A minibinder for ribosomal protein L7Ae

The site on ribosomal protein L7Ae from Eubacterium posed a mixed chemical problem: a binder had to cover nonpolar side chains on a strand and an adjacent helix while accommodating the acidic, basic and hydroxyl groups around them. All structures and outcomes described here were computed from models of the interface, not measured.

Target sequence: MNSNISFLGIITKAGKVVSGDESVLDTIRSGKAKLVLVASDASDNTIKKYTDKCSYYKVDIKVVSTKEELGMLTGTSIRAVVAIVDENMANTLKSKIEKV

Starting binder: SSAEYAGLSVEELFRLLKRAARSGDEREAYRVLVEIMRRLGVSAGEARYYERLAKTDPRRARAELLLRYQYLRRRRAAQ

Predicted starting complex, target first:
Amino acid sequence: MNSNISFLGIITKAGKVVSGDESVLDTIRSGKAKLVLVASDASDNTIKKYTDKCSYYKVDIKVVSTKEELGMLTGTSIRAVVAIVDENMANTLKSKIEKV
Amino acid sequence: SSAEYAGLSVEELFRLLKRAARSGDEREAYRVLVEIMRRLGVSAGEARYYERLAKTDPRRARAELLLRYQYLRRRRAAQ
């Protein structure tokens, strides 16, 4: 389905997406994460966990799309959470999400 | 707010919203959504946003409100 996060596919091709639970957490903690995306169908515990981490480390987090679409746009089967490590691309994606 | 929901925590309301949406009980889902927004202090303008979003993407509406709730909890804990 069309969504306001299709630009994530371009970010993936640029090599600027981190996926995987432990990899995303490490990216948040190290200050490399510029934007975290959490799927709207992620578990409540997942949403709470990443909201708390992002709040603590002052990283922007947005609820988007579905696990299926995040997986597809990042080259995996399903994915609840991904991080973007390029500031300019993260800002571009954020503006597209906020223009809903 | 409705007396029906007065004994429920915010966490219980989020679970009830999920169950109502899964069962297709749109009236219950709307009533619970409104109560959640009241508990979180959502403004009238923002309430219209969540209400419109819930009609087309109820999972996202719930998830966005849950995220908002977590931020409010952290602010209260920091005071």

The starting binder met the target through its fourth helix, with contacts running from R59 to R74. Each mutant carried one replacement in the binder and was compared with the baseline, the best design up to that point.

1. Y71Q improved predicted binding and became the baseline. The tyrosine had rested against target T51, S55 and I61, whereas glutamine only grazed them, and binder R74 lost its hydrogen bond to target S55. Reduced contact does not explain a gain, though the large ring may have fitted this partly polar spot poorly.

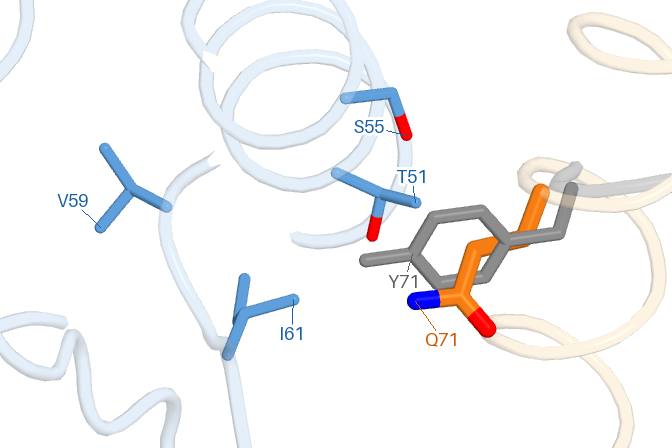
Y71Q near target T51, S55, V59 and I61, with the old side chain gray, the new one orange and target residues blue. Dashes in these pictures mark polar contacts in a single prediction; the discussion ignores those that don't recur across predictions.

2. R62H was computed to be unfavorable. Arginine's salt bridge with target D44 gave way to a hydrogen bond from histidine, and binder R59 lost contact with target S40. Binder K18 gained a salt bridge to D44, but this apparently could not make up for a shorter, mostly neutral side chain at position 62.

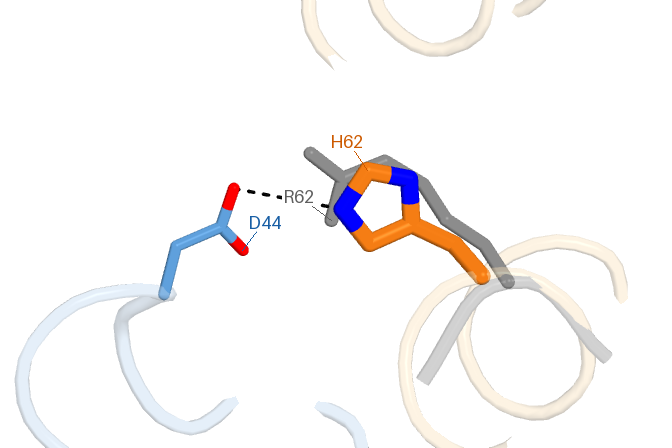
R62H beside target D44.

3. L67F brought a large predicted loss. Leucine had sat against I61 and V63 on the target's strand, and with phenylalanine the binder could not be placed reliably. The rigid ring was probably too bulky for this nonpolar patch.

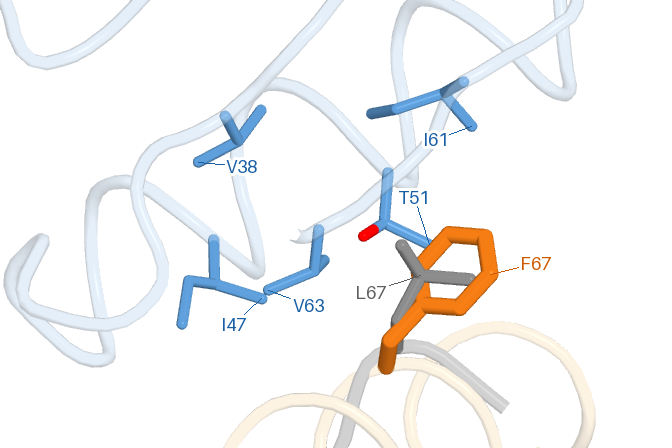
L67F among target V38, I47, T51, I61 and V63.

4. R74K left predicted binding essentially unchanged, so arginine stayed. Lysine lay against target D52 and S55 as arginine had, suggesting that either long, positive side chain suited this end of the interface.

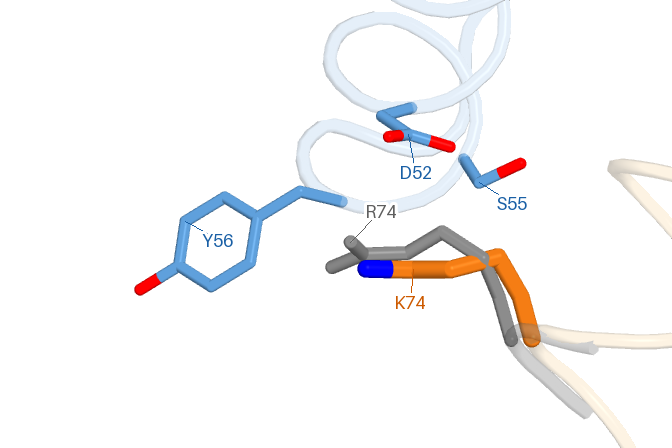
R74K with target D52, S55 and Y56.

5. With R60M, predicted affinity held about level, and the replacement was not kept. Methionine preserved arginine's contact with target S40 and also reached target V63 and V64, while binder R73 no longer sat close to the like charge of target K48. Neither apparent advantage translated into a gain.

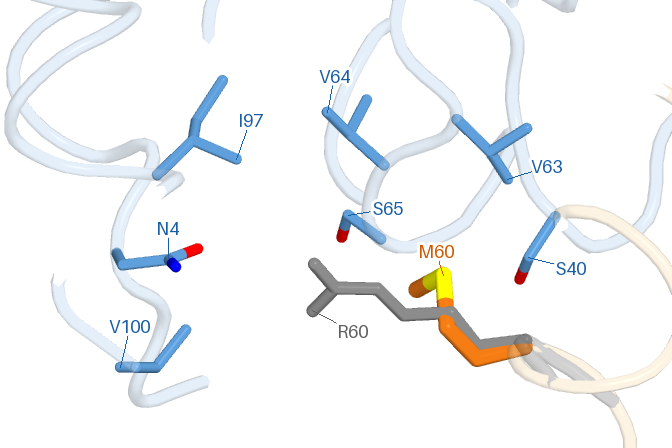
R60M and nearby target residues, including S40, V63 and V64.

6. E64T made no appreciable difference to predicted binding and was set aside. Glutamate had leaned on target V63, which the shorter threonine only brushed. Binder R60 gained a hydrogen bond to the backbone of that valine, possibly offsetting the lost contact.

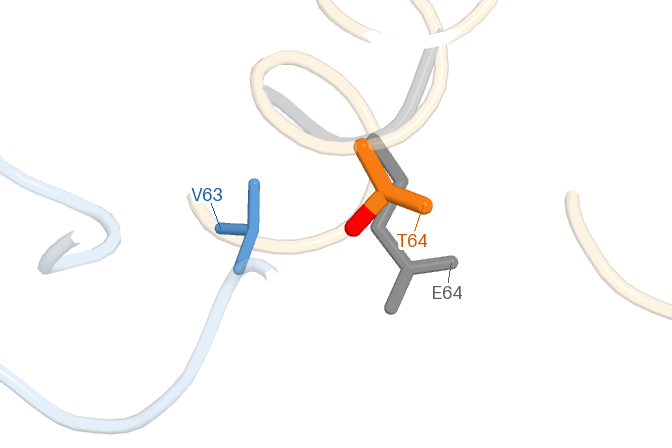
E64T next to target V63.

7. Predicted affinity fell sharply with R62Q. Arginine had formed a salt bridge with target D44, and the mutant gave no dependable bound structure. Since both glutamine and histidine can donate hydrogen bonds, their results suggested that arginine's charge or reach was what mattered.

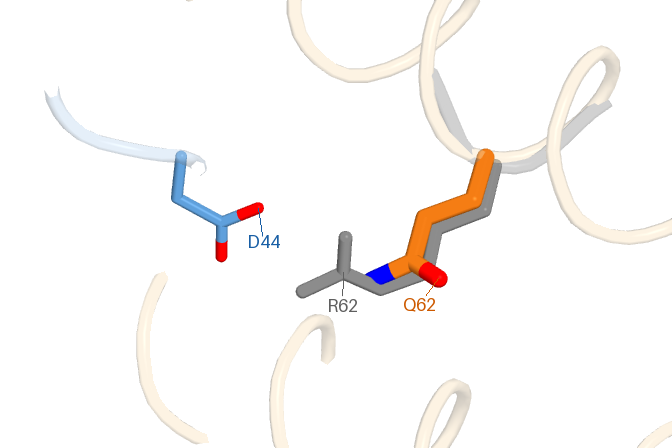
R62Q, overlaid on the baseline's pose, beside target D44.

8. Q71N reduced predicted binding. One methylene shorter than glutamine, asparagine kept faint contact with target T51 and S55 but no longer reached I61, which may account for the loss. The hydrogen bond from binder R74 to target S55 returned; having now appeared with both less favorable residues at position 71, it was a poor guide to the outcome.

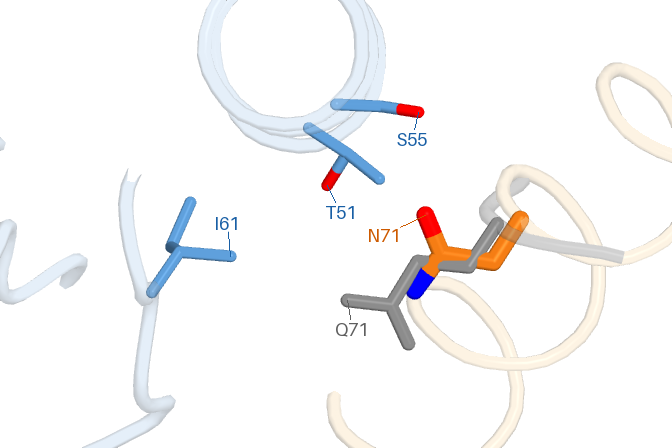
Q71N with target T51, S55 and I61.

9. L67K was computed to be strongly unfavorable. Leucine had covered target I61 and V63, but no trustworthy arrangement emerged for the lysine mutant. Burying a charge against those side chains would probably be costly. Together with L67F, this pointed to a need for both nonpolar character and a particular size.

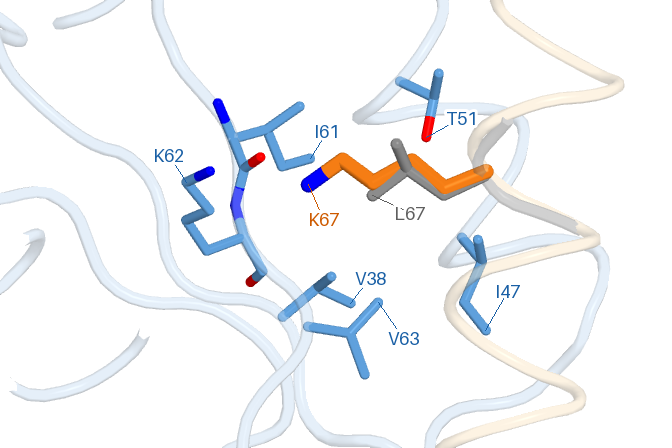
L67K, superimposed on the baseline's pose, with target V38, I47, T51, I61, K62 and V63.

10. Predicted binding was about the same after L66I, and leucine was retained. Both isomers contacted target D44 and I47, so the position seemed tolerant of a change in branching. Binder R73 again ceased to lie near target K48, with no evident benefit.

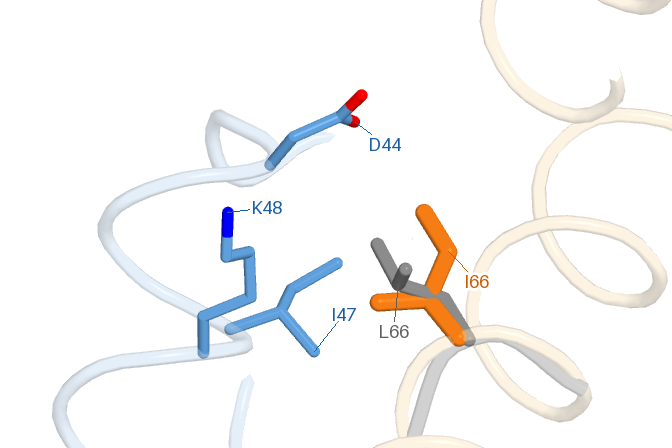
L66I near target D44, I47 and K48.

11. L66H greatly reduced predicted binding. The model gave no reliable position for the binder, leaving histidine's contacts unknown. A polar ring was presumably a poor substitute for the aliphatic surface that leucine and isoleucine had offered target I47.

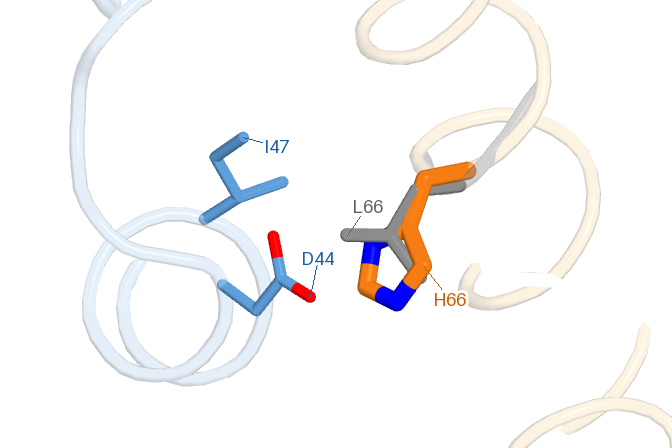
L66H, placed on the baseline's pose, with target D44 and I47.

12. Q70H produced a large predicted gain and joined Y71Q in the baseline. Like glutamine, histidine lay against target K48 and T51, and binder R73 now formed a salt bridge with target D52. The flat ring may have fitted the target helix better while allowing that neighboring charge pair to form.

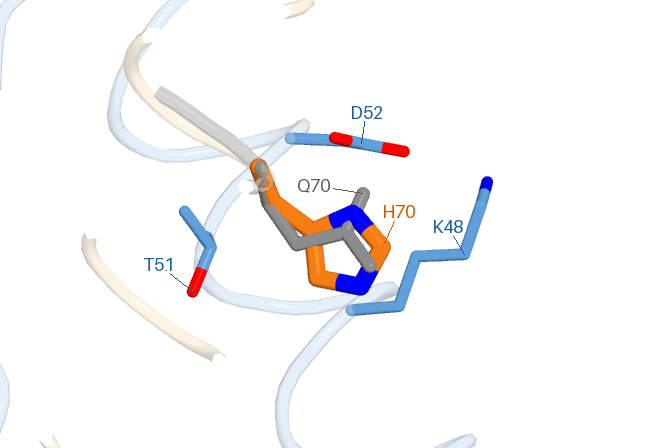
Q70H with target K48, T51 and D52.

13. A6R was computed to be roughly neutral and was not carried forward. Neither alanine nor arginine made lasting contact with the target from this binder loop, which probably explains the indifference to added size and charge.

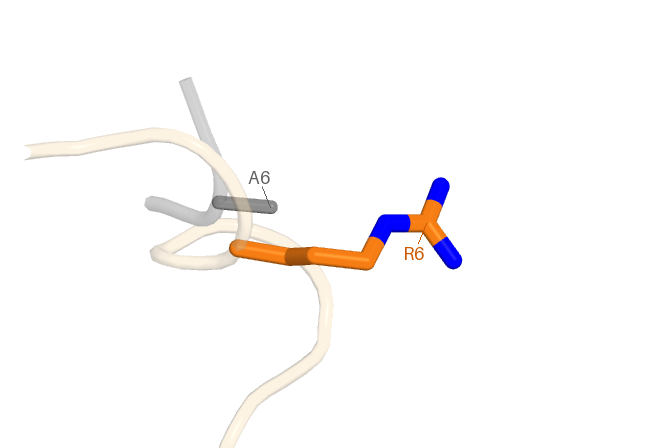
A6R, with no target residue near enough to be drawn.

14. A63R caused a steep fall in predicted affinity. Alanine had nestled against target S40 and V63, whereas the arginine mutant yielded no convincing complex. A space suited to a methyl group probably had no room for a long, charged side chain.

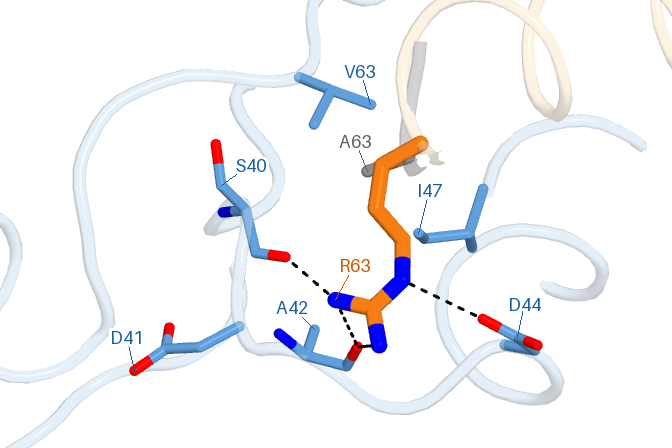
A63R among target S40, D41, A42, D44, I47 and V63.

15. H70Y left predicted affinity much as it was, so histidine remained. Tyrosine kept the contacts with target K48 and T51, while binder L67 reached target T51 and binder R74 shifted from target D52 to Y56. The salt bridge between binder R73 and target D52 disappeared. Either the new contacts compensated, or a ring at position 70 mattered more than that bridge.

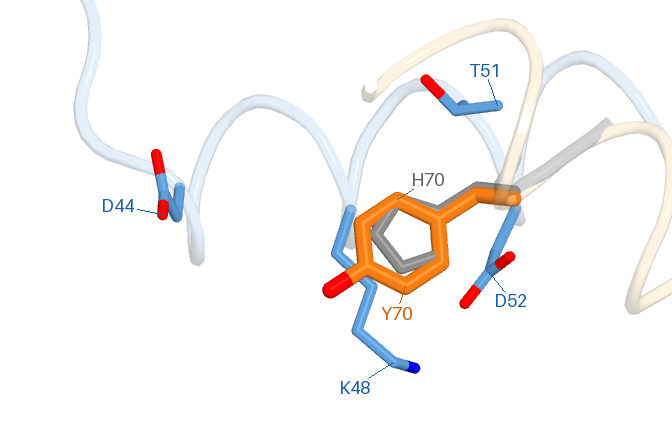
H70Y near target D44, K48, T51 and D52.

16. H70R led to a large predicted loss. Arginine still contacted target K48 and T51 and made its own salt bridge with target D52, and binder L67 gained contact with T51. However, binder R73 and R74 both lost their interactions with D52, and R73 moved away from K48. The new charge may have competed with its neighbors for one carboxylate while giving up the fit of a ring.

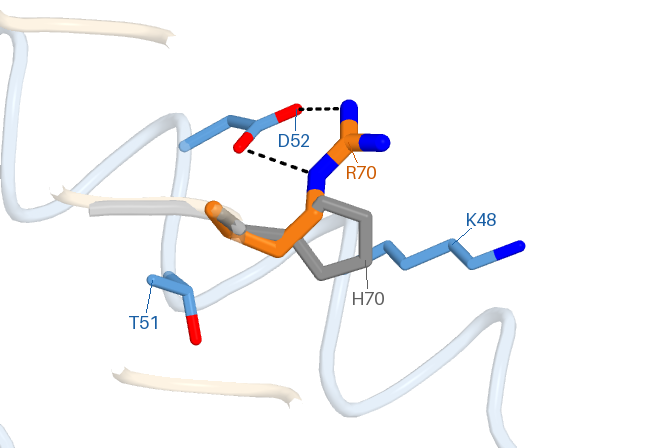
H70R with target K48, T51 and D52.

The best design overall was Y71Q/Q70H, with a confidently modelled interface and predicted binding greatly improved over the start.

Final binder: SSAEYAGLSVEELFRLLKRAARSGDEREAYRVLVEIMRRLGVSAGEARYYERLAKTDPRRARAELLLRYHQLRRRRAAQ

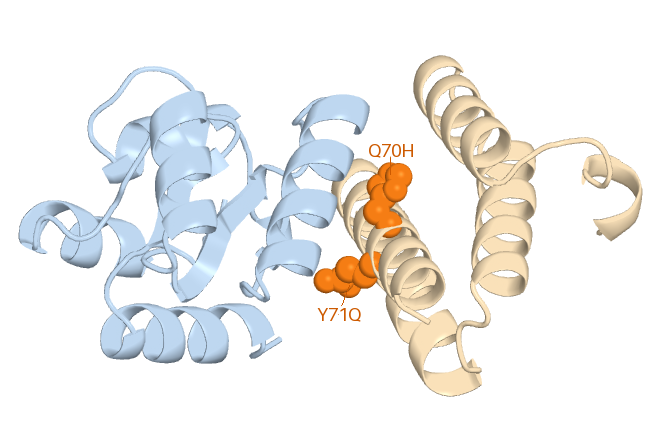
The final complex, with the target pale blue, the binder pale orange and the Y71Q/Q70H side chains as orange spheres.

Taken together, the predictions favored a binder helix with a closely fitted nonpolar center: a small alanine at 63 against target S40 and V63, leucine or isoleucine at 66 over target I47, and leucine at 67 on target I61 and V63. Around that center they favored arginine at 62 to pair with target D44, a histidine or tyrosine ring at 70 against target K48 and T51, and glutamine over tyrosine or asparagine at 71. Binder positions 6, 60, 64 and 74 each tolerated the one alternative tried. The changes to avoid, by these predictions, were removing the charge at 62, putting bulky, polar or charged groups into the center, and placing arginine at 70. An added salt bridge or hydrogen bond did not by itself signal a predicted gain.